Scientist: The target is an archaeal DUF424 domain-containing protein: MPSQPSNAGKDPQTKAKSEKLFFVKVHSHGADVVVAVCDRELLGKNFTEGDFVLEIREEFYGGKLATFDEVYELMRTATIVNVIGEKIVGELVRRKIIEEEALIHICGIPHVQIITV

The starting binder is a nanobody: QVQLVESGGGSVQAGGSLRLSCAASGNKLDLQWQGWFRQAPGKEREGVAALAQYFTLQYYADSVKGRFTVSLDNAKNTVYLQMNSLKPEDTALYYCAAKFNNPDNPLNRDQQWAYWGQGTQVTVSA

The two are predicted to dock like this:
């Protein structure tokens, strides 16, 4: 009797969920609601590539730590979403929420800003 | 429409500092880039510094790197240019400018800048 495969692939989901938290901060400016999201390890860092400086400011991104699902729920309420980091951007691309063609890369770090109307 | 008004220009000795301000007004500002350009007499206008909305991404010309810093105060809709260690060659009429990038091309450097201020004079004496 062939053995039944167990639930392949489920174990990584549990571990990734427990270990992946992102900084998210919500800003209101008149009619705009800006949701700023960055990978946990990027907060407060600066990167320079060519003429560009990428500054991951604590004042802008340094809100609460949240799971992807919590971040996504906040993003749905936003008029502007500002996202930076390989991990959060990778989740958005993997789930087909954003297209890879919309990304910019500075020092290999992907960044995207999405404006909704 | 967007209106941009520069202020903070003036005269200073070499090595000094000035801070320029660019106040934006108008309905429904949805600007992706705001920046500073300068033009000395008899020369072409050149880009100095720029920042993306919410200043995650900044750009500096080689001639000002390490000396100039661009920033934004969202509450006042005002962009600043902090100019330190000023040199006589920084003397110019400084213009604030803004543009909207298409979301499909968030770093399109080829786009024309759509809105311009009237300029503020900076004079640096030796």

Where do they meet?

Colleague: Mostly along the target's strand from Phe52 to Glu55, which pairs with the binder's CDR2 backbone. Nearby lie target Phe60 and Tyr61 in a helix, and Ile104, His111 and Gln113 in strands. Numbering runs sequentially along each chain, without an antibody scheme. Nothing here has been made or tested; structures and binding effects alike are predictions.

Scientist: What happens with the binder edits Thr56→Ser, Leu57→Val, Tyr59→Leu and Leu107→Asp?

Colleague: This candidate is less likely to bind, by the model, and has no reliable pose. Originally, Thr56 hydrogen-bonds to target Glu55 and Tyr61, while Leu57, Tyr59 and Leu107 cover target Leu54, Phe52 and Ile104. Smaller side chains and a charge on that greasy surface may all contribute.

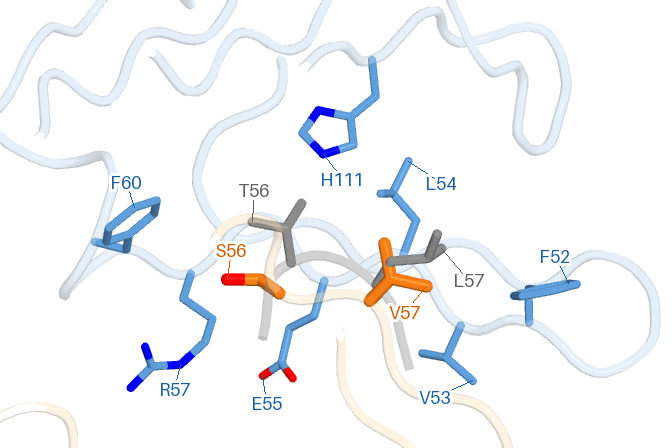
Thr56→Ser and Leu57→Val near target Leu54, Glu55 and His111, with old side chains gray, new ones orange and target residues blue. Only one of the repeated predictions is pictured each time, with dashes for its possible hydrogen bonds; the discussion ignores those that don't recur across predictions.

Scientist: And Tyr54→Leu with Leu57→Lys?

Colleague: The pair is predicted to diminish binding sharply. Binder Tyr54 rests against target Val34, Phe60 and Ile80, and binder Leu57 against target Leu54 and Ile106. Lysine may suit those nonpolar neighbours poorly, but no dependable pose shows where it goes.

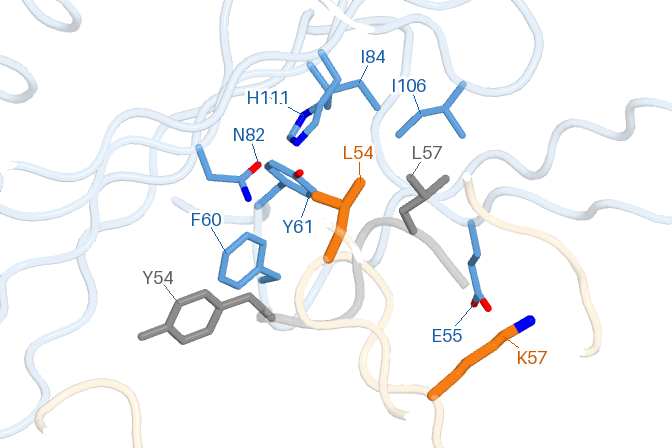
Tyr54→Leu and Leu57→Lys with target Phe60, Tyr61 and Ile106.

Scientist: What about Thr56→Ser, Leu57→Gln, Tyr59→Ala and Arg109→Lys?

Colleague: They come out far behind in the prediction, with the binder's placement uncertain. Alanine removes the ring lying against target Asp51 and Phe52, and glutamine makes a hydrophobic contact polar. Binder Arg109 has no lasting contact to lose, so I suspect the CDR2 edits.

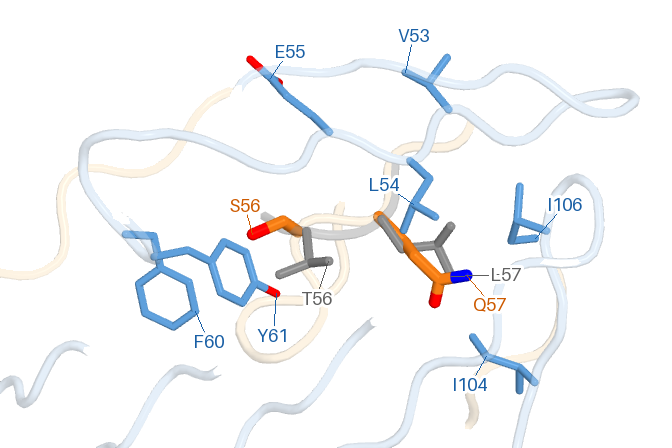
Thr56→Ser and Leu57→Gln near target Leu54, Glu55 and Ile106.

Scientist: Suppose we take Tyr54→Gln and Gln58→Ile.

Colleague: That is expected to be a much weaker binder, and its pose is unresolved. Binder Gln58 pairs its backbone with target Val53 and hydrogen-bonds to target Glu55. Isoleucine's side chain cannot hydrogen-bond, though the loss of the binder's Tyr54 ring clouds the cause.

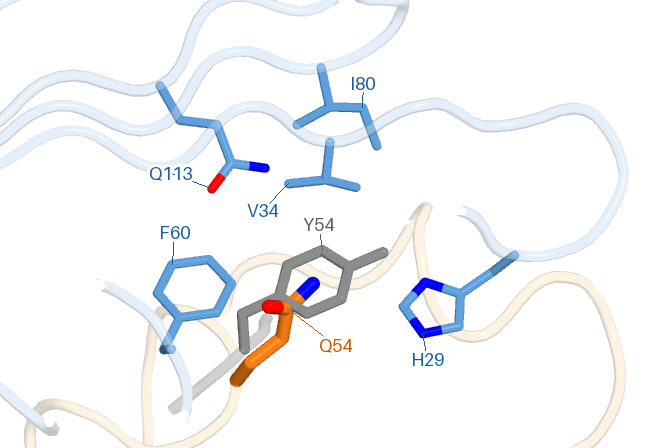
Tyr54→Gln beside target Val34, Phe60 and Ile80.

Scientist: How do Tyr54→Phe and Leu57→Ala fare?

Colleague: By the model, this candidate is far less likely to bind. No trustworthy pose emerges. Phenylalanine keeps the ring facing target Phe60, whereas alanine gives up most of the bulk reaching target Leu54 and Ile106, making it the likelier cause.

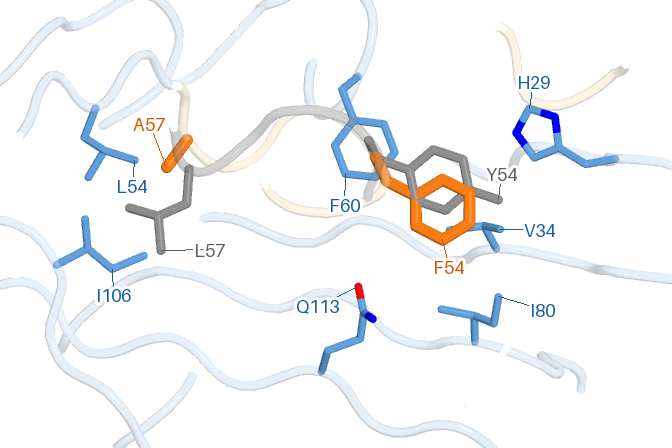
Tyr54→Phe and Leu57→Ala with target Leu54, Phe60 and Ile106.

Scientist: What of Tyr54→Gln, Thr56→Gly, Gln58→Lys and Arg109→Asp?

Colleague: Together they are predicted to diminish binding greatly, leaving no settled pose. Glycine strips away the threonine side chain lying against target Tyr61 and His111, and may loosen the backbone that bonds to target Glu55. The four effects cannot be separated here.

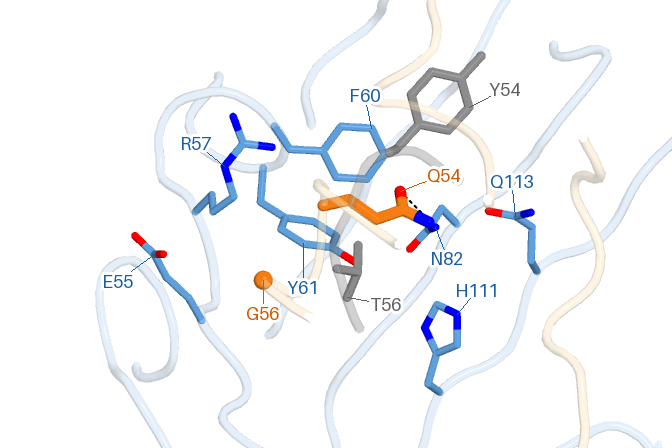
Tyr54→Gln and Thr56→Gly near target Glu55, Phe60 and Tyr61.

Scientist: And Gln53→Asp, Thr56→Gly, Gln111→Glu and Gln112→Lys?

Colleague: This set comes out behind in the prediction, without a credible pose. Binder Gln53 only grazes target Asn82 and Gln113, and the two CDR3 glutamines make no persistent contact. Binder Thr56 has the most to lose. The starting nanobody remains the best design so far.

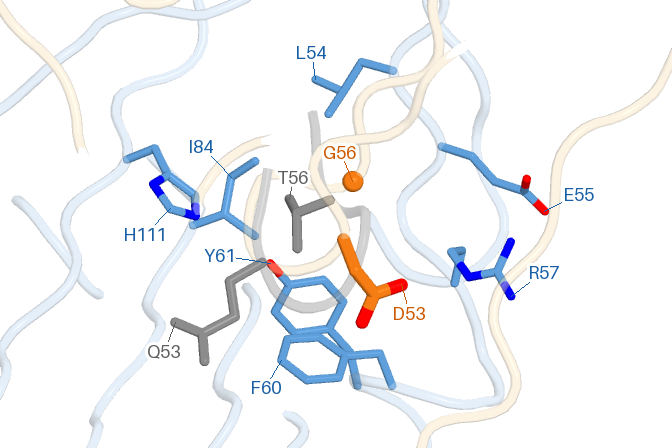
Thr56→Gly and Gln53→Asp near target Glu55, Tyr61 and His111.

Scientist: What do Gln53→Leu, Tyr59→Lys, Asp104→His and Arg109→Met do?

Colleague: They give what is expected to be a far weaker binder, which the model cannot place with confidence. Of the original residues, only binder Tyr59 makes substantial contact. Lysine could complement target Asp51, but it offers no flat ring for target Phe52.

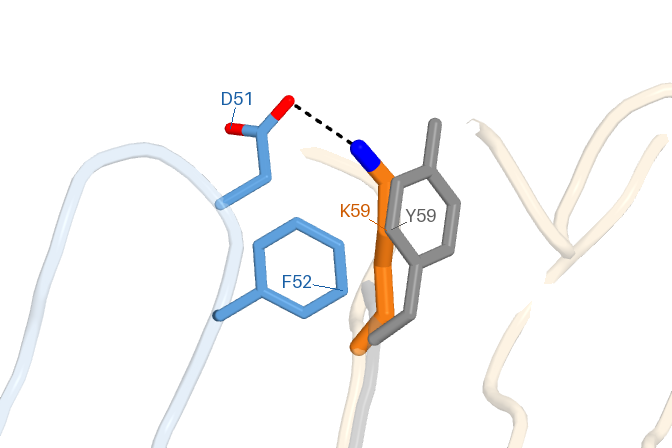
Tyr59→Lys beside target Asp51 and Phe52.

Scientist: How about Gln53→Asp with Gln58→Lys?

Colleague: This pair is predicted to boost binding greatly, and it becomes the best design so far. Where glutamine made only glancing contact, binder Asp53 hydrogen-bonds to target His111, nestles against target Gln113 and makes a backbone hydrogen bond to target Asn82. Binder Lys58 keeps the pairing with target Val53 and trades a hydrogen bond to target Glu55 for a salt bridge. Elsewhere, binder Tyr54 gains a backbone hydrogen bond to target Arg57, while binder Leu57 leaves target Leu54.

Scientist: Haven't both edits appeared already?

Colleague: Yes, each alongside Thr56→Gly and other edits, which may have masked a benefit. Neither appears alone, so they share the credit.

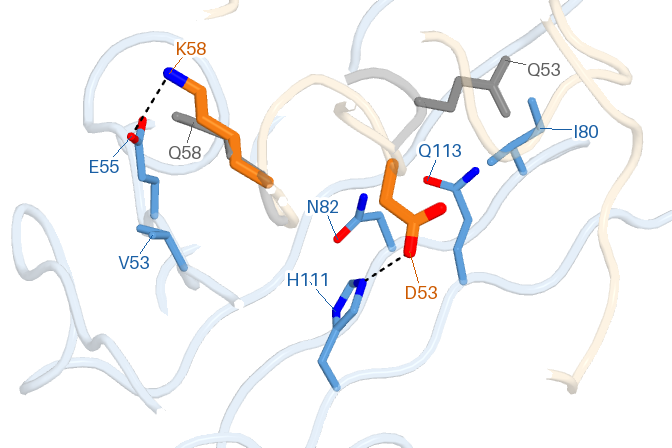
Gln58→Lys and Gln53→Asp with target Val53, Glu55, Asn82 and His111.

Scientist: From that design, what about Asp53→Glu and Phe55→Pro?

Colleague: The candidate falls far behind in the prediction. Glutamate keeps the charge but holds none of aspartate's contacts, perhaps because it is too long. The pose shifts, and proline sits against target Leu54, Ile84 and His111, whereas phenylalanine lay along target Arg57. Either edit could drive that rearrangement.

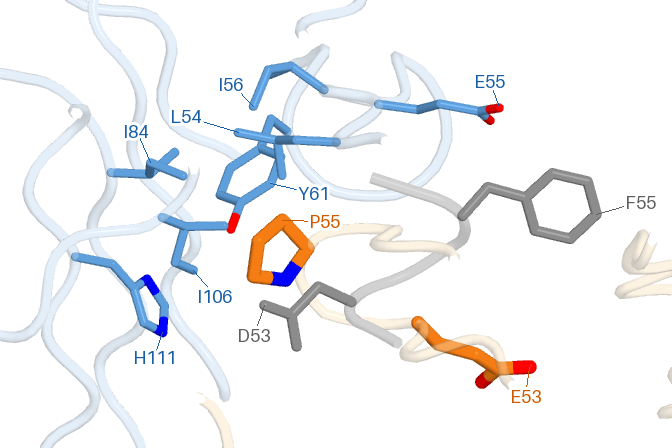
Asp53→Glu and Phe55→Pro near target Leu54, Ile84 and His111.

Scientist: And Thr56→Ser with Tyr59→Thr?

Colleague: That is much less likely to bind, by the model. Serine keeps the hydrogen bonds to target Glu55 and Tyr61 but loses the contact with target His111, suggesting that threonine's methyl group matters. Binder Thr59 still touches target Phe52 and hydrogen-bonds to the backbone of target Asp51, but binder Tyr60 loses its own backbone bond there. The strand pairing may be fraying.

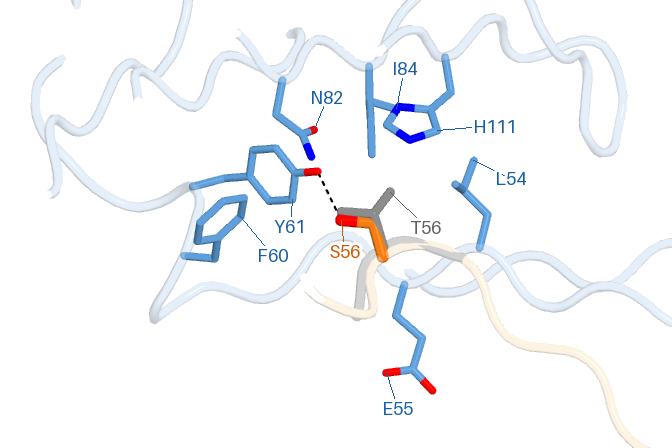
Thr56→Ser with target Glu55, Tyr61 and His111.

Scientist: What happens with Leu29→Ser, Tyr54→Gln, Phe55→Leu and Asp104→Arg?

Colleague: This is expected to be a stronger binder, and all four edits carry forward in the best design so far. Binder Gln54 keeps the backbone bond to target Arg57 and the contact with target Phe60, while binder Leu55 still leans on target Arg57. Binder Ser29 gives up contacts with target His29, Asp32 and Ile80. Binder Arg104 just brushes target Glu101, where a positive charge may suit better than aspartate. The contacts don't clearly explain the gain, but the binder's Tyr54 ring appears dispensable in this setting.

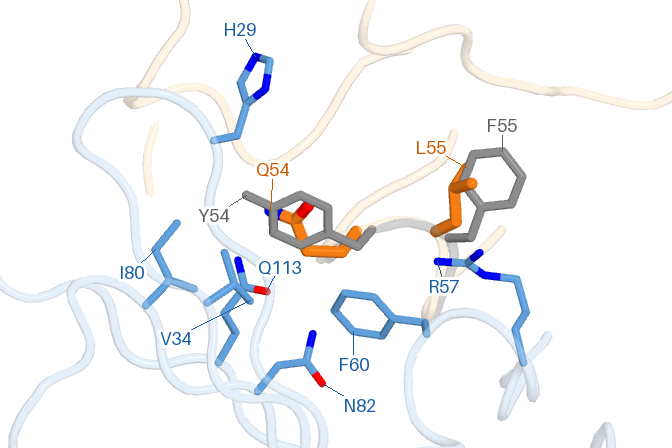
Tyr54→Gln and Phe55→Leu near target Val34, Arg57 and Phe60.

Scientist: On that background, how do Leu31→Ile and Gln32→Tyr do?

Colleague: They are predicted to diminish binding. Neither CDR1 position holds a consistent target contact before or after, although binder Gln32 reached target Gln113 in the starting design. The contacts leave this result unexplained.

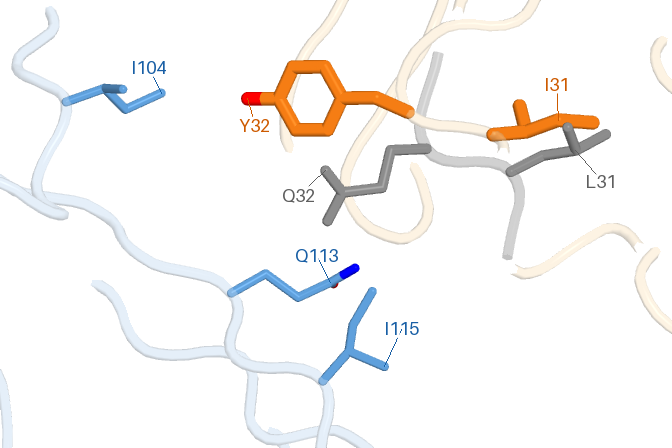
Gln32→Tyr and Leu31→Ile with target Ile104, Gln113 and Ile115.

Scientist: What about Thr56→Val, Lys58→Ser, Tyr59→Asn and Pro106→Arg?

Colleague: The prediction puts them far behind, with no convincing pose. Valine lacks the hydroxyl for target Tyr61, serine cannot form the salt bridge with target Glu55, and asparagine offers no ring to target Phe52. Arginine also replaces the proline resting on target Ile104. Any of these could hurt.

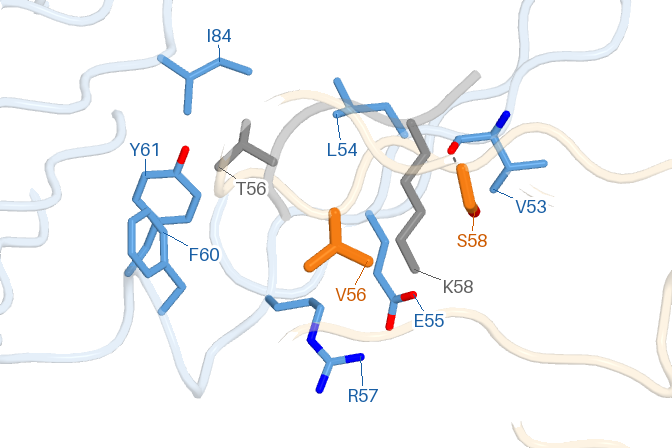
Thr56→Val and Lys58→Ser near target Val53, Glu55 and Tyr61.

Scientist: And Ser29→Arg, Asp53→Glu, Tyr59→His and Pro106→Ala?

Colleague: The model finds this far less likely to bind and cannot settle on a pose. Glutamate again replaces the aspartate fitted against target Asn82 and His111. Histidine and alanine offer less nonpolar surface to target Phe52 and Ile104, while binder Ser29 has no regular contact to lose.

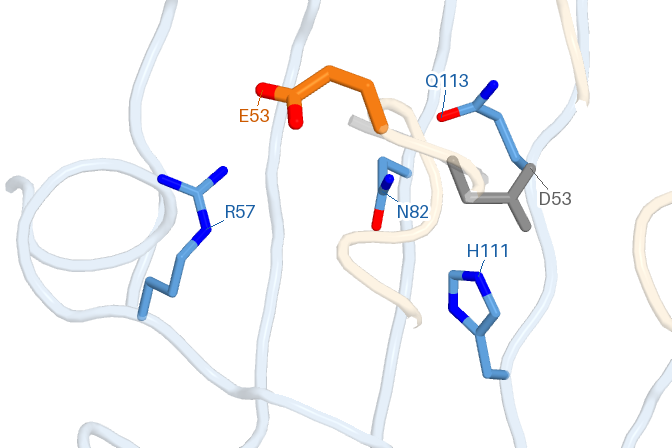
Asp53→Glu beside target Asn82, His111 and Gln113.

Scientist: Which design is best overall?

Colleague: The one carrying Leu29→Ser, Gln53→Asp, Tyr54→Gln, Phe55→Leu, Gln58→Lys and Asp104→Arg. It comes out far ahead of the start in the prediction, with a confidently modelled interface.

Its sequence is: QVQLVESGGGSVQAGGSLRLSCAASGNKSDLQWQGWFRQAPGKEREGVAALADQLTLKYYADSVKGRFTVSLDNAKNTVYLQMNSLKPEDTALYYCAAKFNNPRNPLNRDQQWAYWGQGTQVTVSA

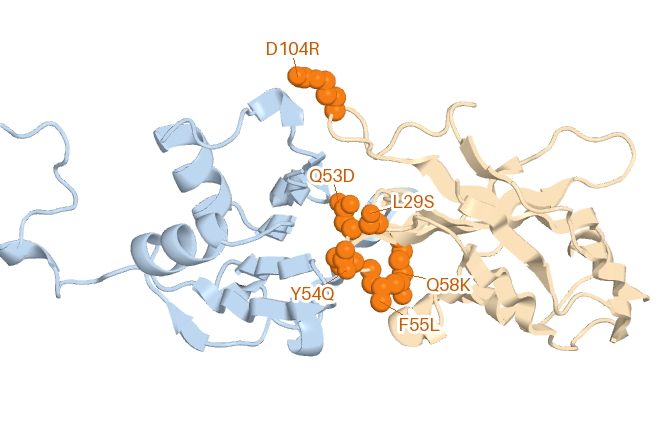
The whole final complex, with the target pale blue, the binder pale orange and side chains that differ from the start as orange spheres.

Scientist: So what does this target want from a binder?

Colleague: The predictions favor backbone pairing, with binder Thr56, Lys58 and Tyr60 bonding to target Glu55, Val53 and Asp51. Around that, they favor a short acid at binder position 53 for target His111, threonine's hydroxyl and methyl at 56 for target Tyr61 and His111, and a positive charge at 58 for target Glu55. Binder Lys65 adds a salt bridge to target Asp51.

The nonpolar contacts come from binder Trp33, Tyr59 and Leu107 on target Phe52, and binder Leu57 and Pro106 on target Ile104. Binder positions 54 and 55 can do without rings. Since the edits come in groups, single-position lessons are inferences, but the predictions argue against lengthening binder Asp53, placing proline at 55, shrinking Leu57 or making it polar, and replacing Thr56 or Tyr59.